Mutational analysis of a nanobody designed against an acyl carrier protein

Target, an acyl carrier protein from Actinomycetes: MASIPQLGALEIAPLARDAWTEVLGHDRFTDQDFFFSVGGNSLAAIRLMRLLGGQLGVRLPVRMLFEQQSVELLAETAAAHLRELAVEDGAEPSQVQEEQAR

Starting nanobody (VHH): EVQLVESGGGLVQAGGSLRLSCVASGITVESAFLAWYRQPPGNERDWVATIDSVGILYADSVKGRFTVSRDNAKNTLYLQMNSLEPEDTATYYCWDVRRNIWGQGTLVTVSS

Folding the sequences together gives this model.
Amino acid sequence: MASIPQLGALEIAPLARDAWTEVLGHDRFTDQDFFFSVGGNSLAAIRLMRLLGGQLGVRLPVRMLFEQQSVELLAETAAAHLRELAVEDGAEPSQVQEEQAR
Amino acid sequence: EVQLVESGGGLVQAGGSLRLSCVASGITVESAFLAWYRQPPGNERDWVATIDSVGILYADSVKGRFTVSRDNAKNTLYLQMNSLEPEDTATYYCWDVRRNIWGQGTLVTVSS
Repeated sequence: MASIPQLGALEIAPLARDAWTEVLGHDRFTDQDFFFSVGGNSLAAIRLMRLLGGQLGVRLPVRMLFEQQSVELLAETAAAHLRELAVEDGAEPSQVQEEQAR
Repeated sequence: EVQLVESGGGLVQAGGSLRLSCVASGITVESAFLAWYRQPPGNERDWVATIDSVGILYADSVKGRFTVSRDNAKNTLYLQMNSLEPEDTATYYCWDVRRNIWGQGTLVTVSS
């Protein structure tokens, strides 16, 4: 099974919420709160993107969270990332390296 | 009360180096959760690097070329930028992540 899932932001948001709760150790936030304003730190950010990426079956660069800091924005950006990977047929190492590098 | 003041920006040729400073008051840089961001002309603000008590993270586009450090005696955060490229042209901002306080920015222009 090598297919990348075609999840939209609506399906990803609850997964992101659960990952935030697990990494932060609490659920006192809204989808519009910024991760770092509700207790996140740099280690928690790495753990979050690893956990969410694992649930989605892809690698998610930590840069996404530093630039799209809320559950809502992260879900939208992750959905777009999955669509991009599906068009390019699998996780291209050069694309992953380029996005991670920038 | 809390203020962040960036300096050290300027015009530099590609391949050159520049060190930016962020002088803080009202907080202690040693224990702060601070970040460098940059905004290229006409574009969105991009993350460059983050430093907190756990460690230092860099955007992959700058890793190996940029180095963050602190001088606790001067309560100052530094960004050492080496091997500069025209794509590094931007206004660079220091940000106190917890307090959501930004400095005024310092412009870096890298010419070819």

Residues are numbered sequentially along each chain, not by an antibody convention. The site spanned helical residues of the target, including F36, S42, L43, I46, R63, F66 and E67, and the loop residues G40 and N41. The nanobody approached it with all three CDRs and part of its framework, where Y37 and W47 met the target around F66.

All structures and binding outcomes here come from computation rather than experiment. Each step made a mutation in the parent sequence, meaning the best design up to that point.

Step 1. The predicted effect of D52R on binding was strongly unfavorable. In CDR2, D52 had hydrogen-bonded to both the side chain and the backbone of target S42. With arginine, the nanobody could not be placed reliably. A long, positive side chain probably could not replace a compact hydrogen-bond acceptor, and D52 was retained.

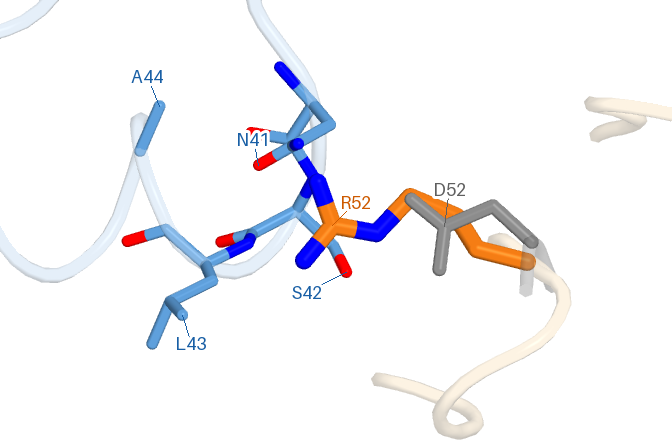
D52R overlaid on the parent's pose, with the old side chain in gray, the new one in orange and target N41, S42, L43 and A44 in blue. Throughout, dashed lines are the polar contacts of just the one model drawn; the text counts only contacts that most of the models share.

Step 2. For this binder, N100D was predicted to hinder binding. N100, in CDR3, had no persistent contact with the target, yet aspartate left the binding pose uncertain. The contacts did not explain this, although the added negative charge may have mattered. The mutation was discarded.

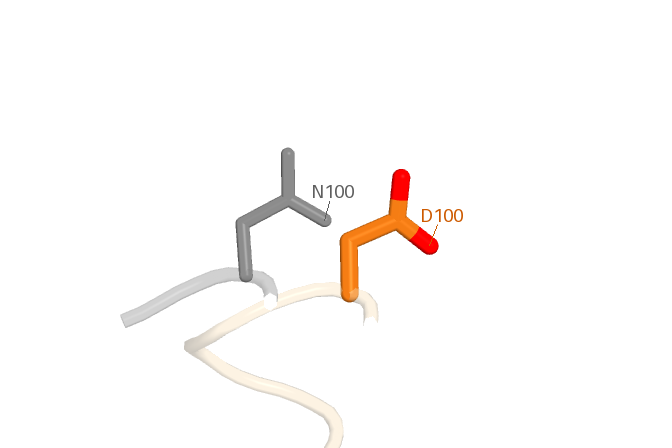
N100D, with no target residue near enough to be drawn.

Step 3. The model suggested that F33N greatly loosened binding relative to the parent sequence. The ring of F33, in CDR1, had rested against target F36 and N41, and the variant had no dependable pose. A small polar amide probably supplied too little nonpolar surface to cover F36. Phenylalanine stayed.

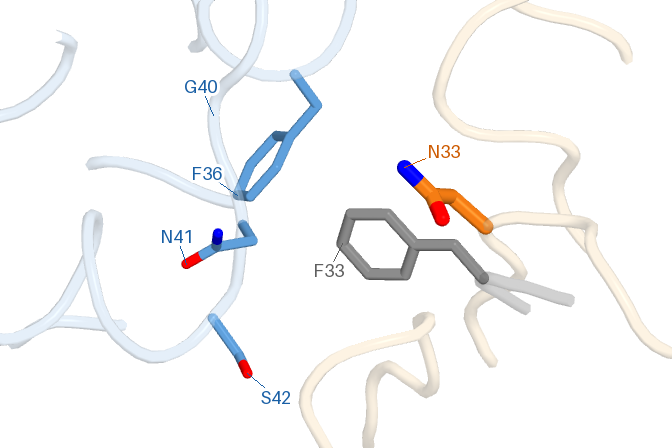
F33N beside target F36, G40, N41 and S42.

Step 4. The V54Y variant was predicted to bind the target more tightly than the parent sequence. At this CDR2 position, valine and tyrosine both touched target N41 and L43. Since the partners were unchanged, the gain may have come from the broader ring covering them more fully. V54Y entered the parent sequence.

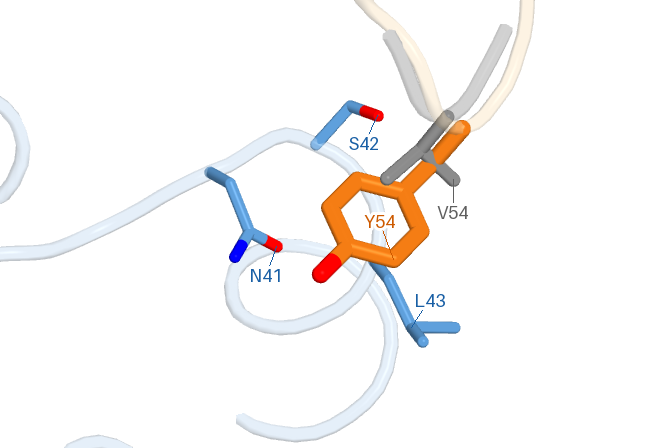
V54Y beside target N41, S42 and L43.

Step 5. L57F had a strongly unfavorable effect on predicted binding. Like leucine, phenylalanine at this CDR2 position lay against target S42, I46 and F66. Elsewhere, binder Y37 gained a hydrogen bond to target Q69, binder D60 formed a salt bridge with target R63, and binder D46 moved away from the like charge of target E67. However, binder W47 lost its contact with target V62 and its backbone hydrogen bond to E67. The larger ring may have displaced the framework at a cost that these gains could not repay. L57 was kept.

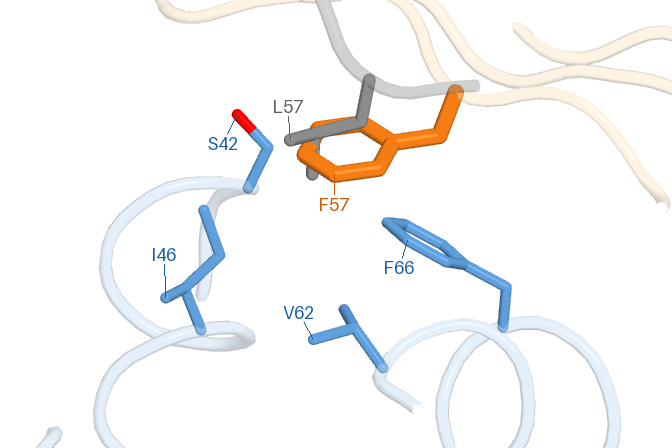
L57F beside target S42, I46, V62 and F66.

Step 6. G55L was predicted to help this nanobody bind. Glycine, in CDR2, had only grazed target S42. Leucine nestled against S42 and L43, and its backbone formed a hydrogen bond to S42. The new side chain apparently filled vacant space beside the target's nonpolar L43. G55L was carried forward along with V54Y.

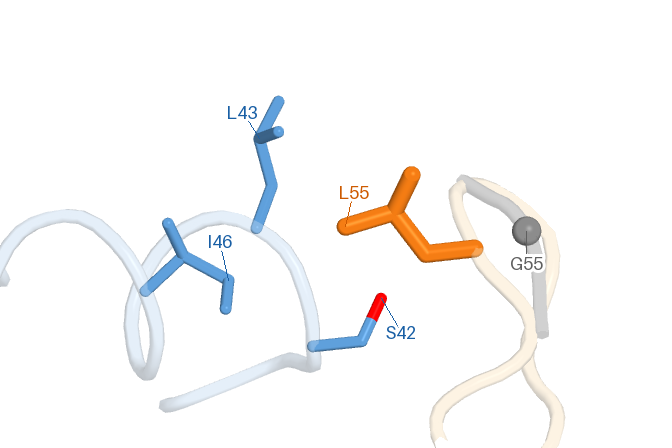
G55L beside target S42, L43 and I46.

Step 7. In the modeled complex, V97L tightened binding relative to the parent sequence. Valine, in CDR3, had reached target F36, whereas the longer leucine reached both F36 and F66, plausibly bridging the aromatic rings. Binder Y37 also settled against F66 and hydrogen-bonded to target Q69, while the backbone of binder R98 bonded to target S37. Binder W47 lost contact with target V62, and binder L55 lost its backbone bond to S42. V97L joined the parent sequence.

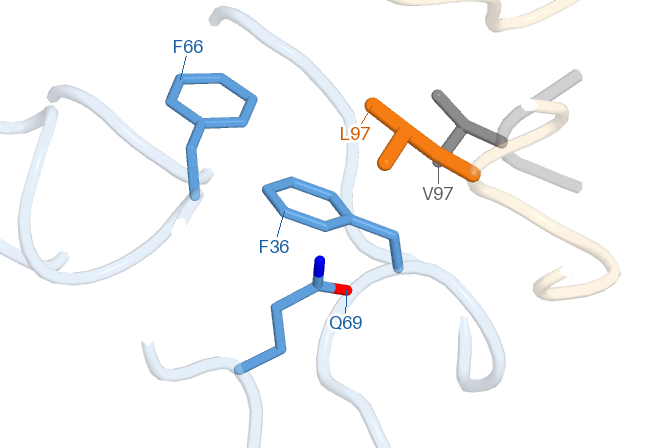
V97L beside target F36, F66 and Q69.

Step 8. The L57S variant was expected to bind far less tightly than the parent sequence. Leucine had covered target I46 and F66, but serine made no lasting contact, presumably leaving this hydrophobic patch exposed. Together with step 5, this suggested a need for a nonpolar side chain of intermediate size. Leucine remained.

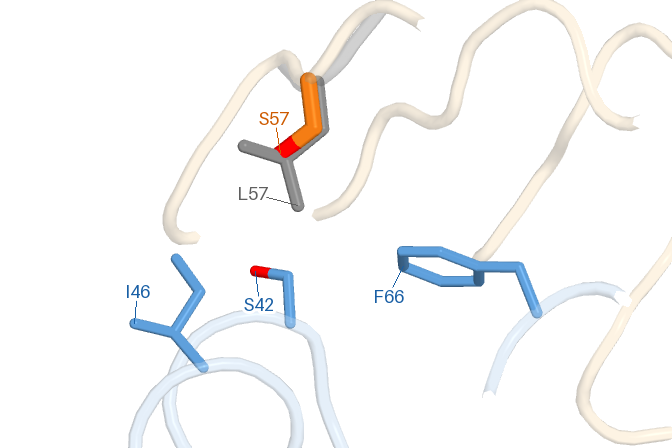
L57S beside target S42, I46 and F66.

Step 9. The computed effect of D52Q was highly unfavorable for binding. Aspartate had fitted against target S42 while hydrogen-bonding to it, and glutamine gave no reliable placement of the nanobody. Although it can form hydrogen bonds, glutamine is longer and uncharged, and either difference could have been responsible. It was rejected.

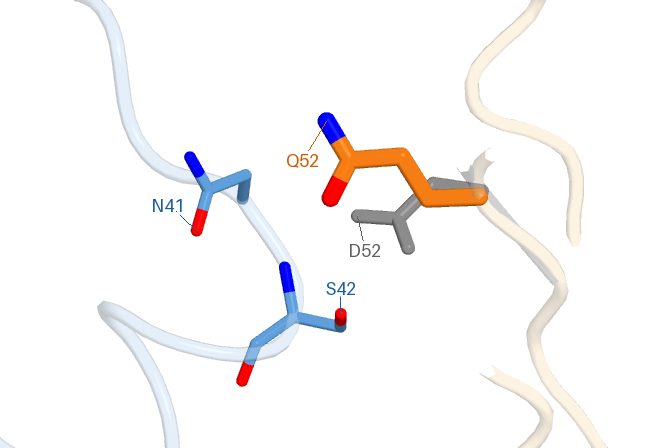
D52Q overlaid on the parent's pose, with target N41 and S42.

Step 10. For this binder, N100S was predicted to be roughly neutral. By this stage N100 touched target F34, and serine preserved the contact. The position therefore seemed to accept a smaller, uncharged polar residue. With no clear gain, the parent sequence kept asparagine.

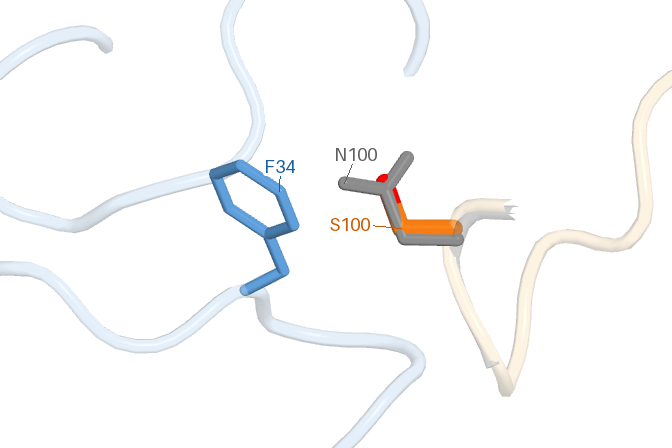
N100S beside target F34.

Step 11. Modeling suggested that D52N, compared with the parent sequence, greatly weakened binding. Asparagine is almost the same size and shape as aspartate, yet the well-defined pose with its hydrogen bonds to target S42 was lost. This implicated the carboxylate itself. S42 lies at the start of a helix, where exposed backbone NH groups commonly favor a negative partner. D52 was retained.

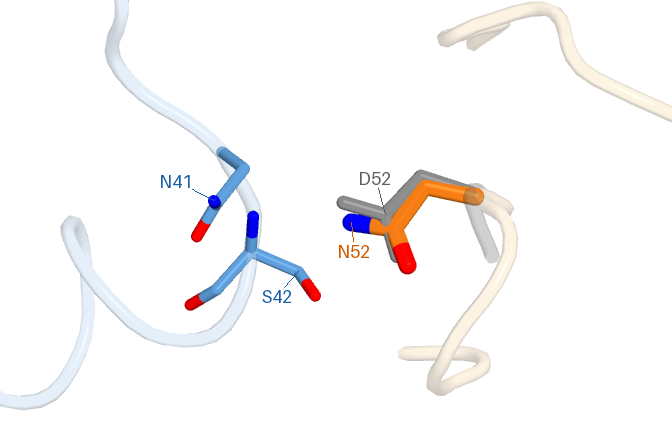
D52N overlaid on the parent's pose, with target N41 and S42.

Step 12. The F33Y variant was predicted to bind less tightly than the parent sequence. Tyrosine kept the contact with target N41 but lost that with F36, and the recovery of binder L55's backbone bond to target S42 did not compensate. The added hydroxyl may have pushed the ring out of position. As in step 3, a more polar residue served less well, and F33 stayed.

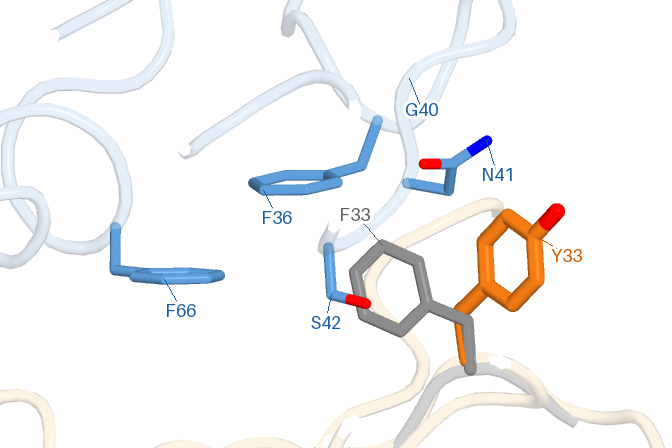
F33Y beside target F36, G40, N41, S42 and F66.

Step 13. D52T was strongly unfavorable for predicted binding. With threonine in place of the aspartate that bonded to target S42, the pose again became uncertain. A hydroxyl on a short, branched side chain seemed no substitute for the carboxylate, consistent with the other replacements here. The mutation was not adopted.

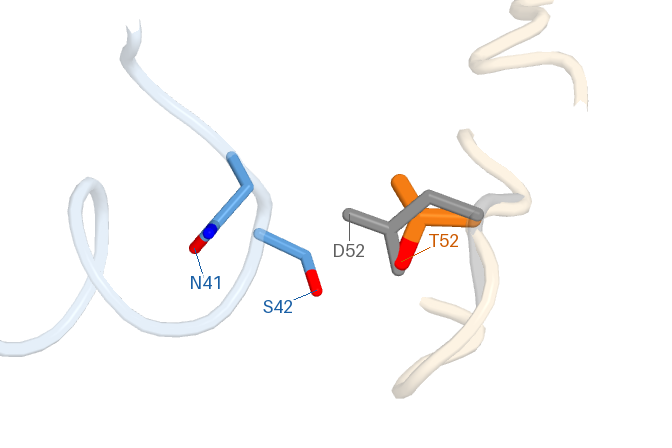
D52T overlaid on the parent's pose, with target N41 and S42.

Step 14. L55H was expected to hinder this nanobody's binding. Leucine had lain against target S42 and L43, whereas histidine held no stable contact. Its neighbors were also affected: binder D52 lost its close fit against S42 and its bond to that residue's backbone, and binder Y54 lost contact with target N41. The polar ring probably suited the surface poorly and unsettled CDR2. L55 was kept.

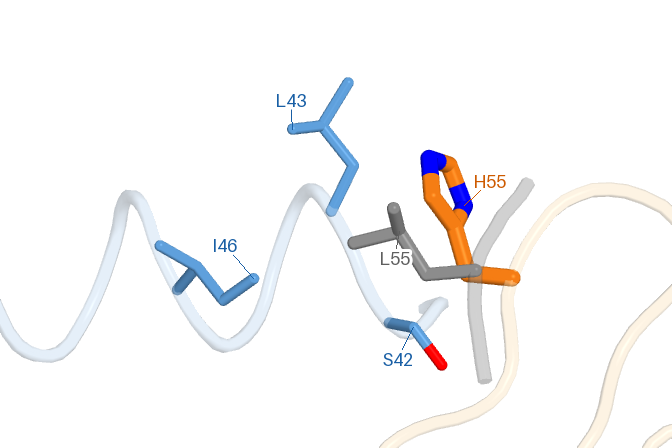
L55H beside target S42, L43 and I46.

Step 15. The modeled complex indicated that L97I greatly loosened binding relative to the parent sequence. Isoleucine touched target F36 but no longer reached F66. The hydrogen bonds from binder Y37 to target Q69 and from binder R98 to target S37 disappeared, as did binder N100's contact with target F34. Renewed contacts by binder W47, L55 and L57 did not offset this. Isoleucine, like valine, branches next to the backbone, so shape probably mattered more than volume. L97 remained.

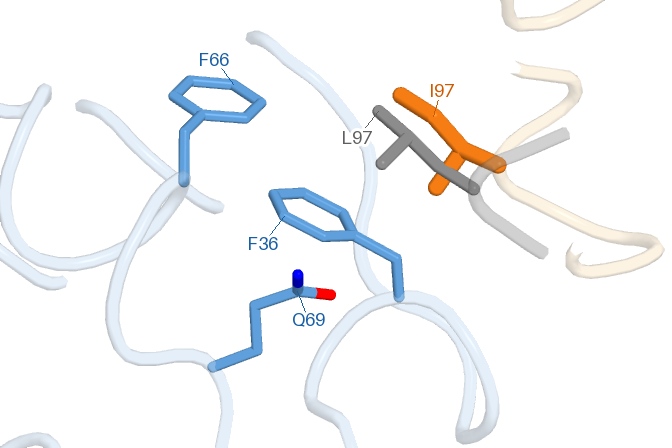
L97I beside target F36, F66 and Q69.

Step 16. The L55D variant was predicted to bind much less tightly than the parent sequence. Replacing the leucine that contacted target S42 and L43 left no trustworthy pose. A charge beside nonpolar L43, and near the binder's own D52, was probably costly. Leucine, which had now outperformed glycine, histidine and aspartate, was retained.

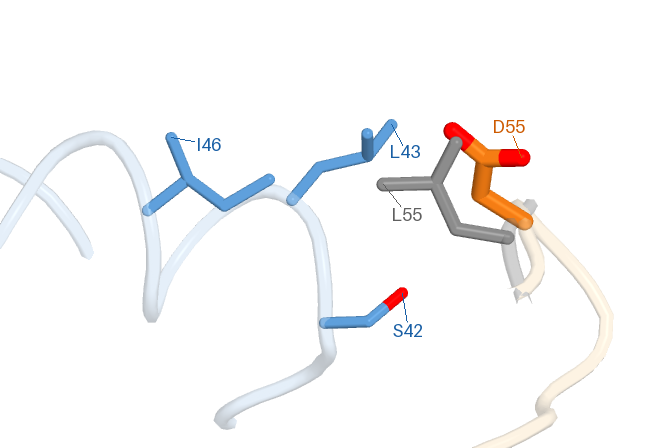
L55D beside target S42, L43 and I46.

Step 17. The predicted effect of R98K on binding was about neutral. This CDR3 residue hydrogen-bonded to target S37 through its backbone, and lysine did the same. The exchange conserved both that bond and the positive charge, which may explain the tolerance. The parent sequence kept arginine.

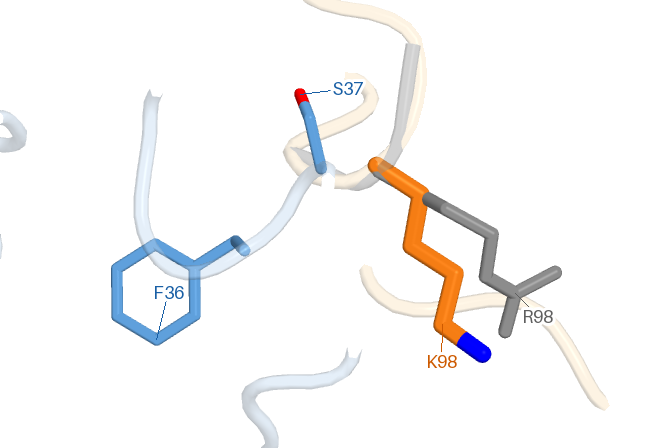
R98K beside target F36 and S37.

Step 18. For this binder, T50L was predicted to hinder binding severely. Both residues, in CDR2, touched target F66. With leucine, however, binder L97 lost F66, binder W47 lost its side-chain contact with target E67, and binder Y37 lost its hydrogen bond to target Q69, which binder W95 now touched. The extra bulk probably crowded the residues gathered around F66. T50 stayed.

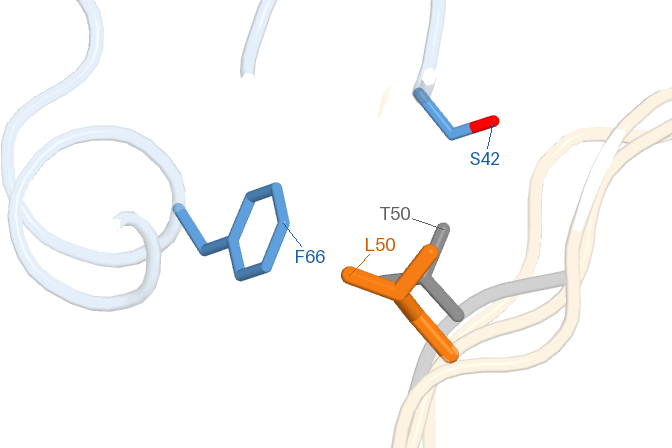
T50L beside target S42 and F66.

Step 19. The model suggested that N100D, made in the current parent sequence, greatly loosened binding. Aspartate only brushed target F34, where asparagine had fitted closely. Binder L97 also lost target F66, while binder W95 gained contact with target Q69. Since serine was tolerated and aspartate was unfavorable in both backgrounds, negative charge was the likely cause. The mutation was discarded.

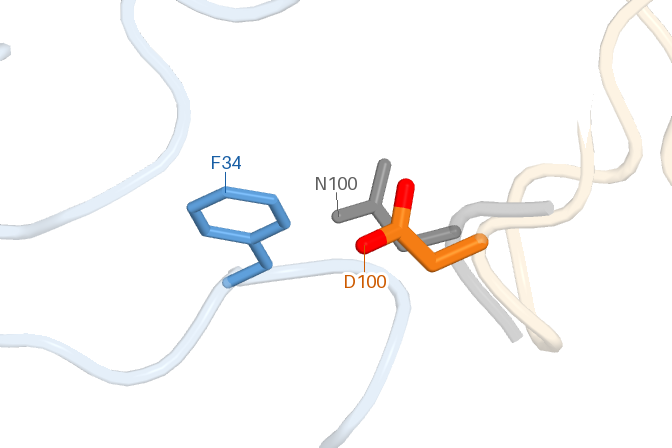
N100D beside target F34.

The best design overall was the parent sequence established in step 7, carrying V54Y + G55L + V97L. It was predicted to bind far better than the starting nanobody, and its interface was modeled with confidence.

Final sequence: EVQLVESGGGLVQAGGSLRLSCVASGITVESAFLAWYRQPPGNERDWVATIDSYLILYADSVKGRFTVSRDNAKNTLYLQMNSLEPEDTATYYCWDLRRNIWGQGTLVTVSS

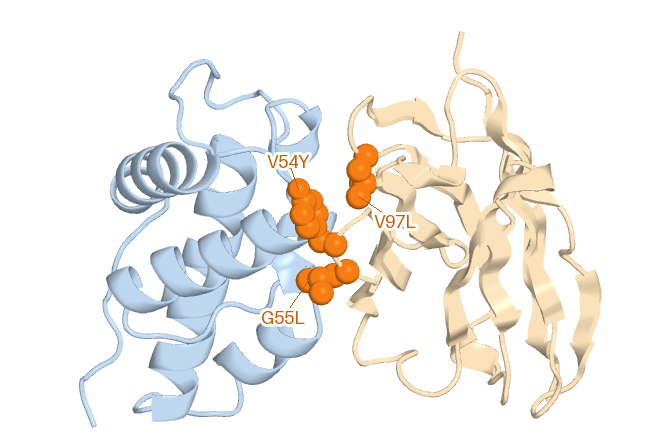
The final complex, with the target in pale blue, the binder in pale orange and the side chains that differ from the start as orange spheres.

For this target, the predictions favored a precise polar anchor with closely fitted hydrophobic contacts around it. The anchor was an aspartate at binder position 52, bonded to target S42. Beside it, the preferred cover for target N41 and L43 was tyrosine at binder position 54 and leucine at 55. Target F36 and F66 were best served by phenylalanine at binder position 33, leucines at 57 and 97, and the compact threonine at 50. Framework Y37 and W47, which were never varied, completed the contacts with target R63, F66, E67 and Q69. Binder position 98 accepted either arginine or lysine, and position 100 either asparagine or serine.

The predictions argued against replacing D52, even with asparagine, and against more polar side chains at binder positions 33, 55 and 57. They also disfavored extra bulk at 50 or 57, branching next to the backbone at 97, and an aspartate at 100. Around target F66 in particular, they favored side chains of the appropriate size and shape over those that were simply larger or more hydrophobic.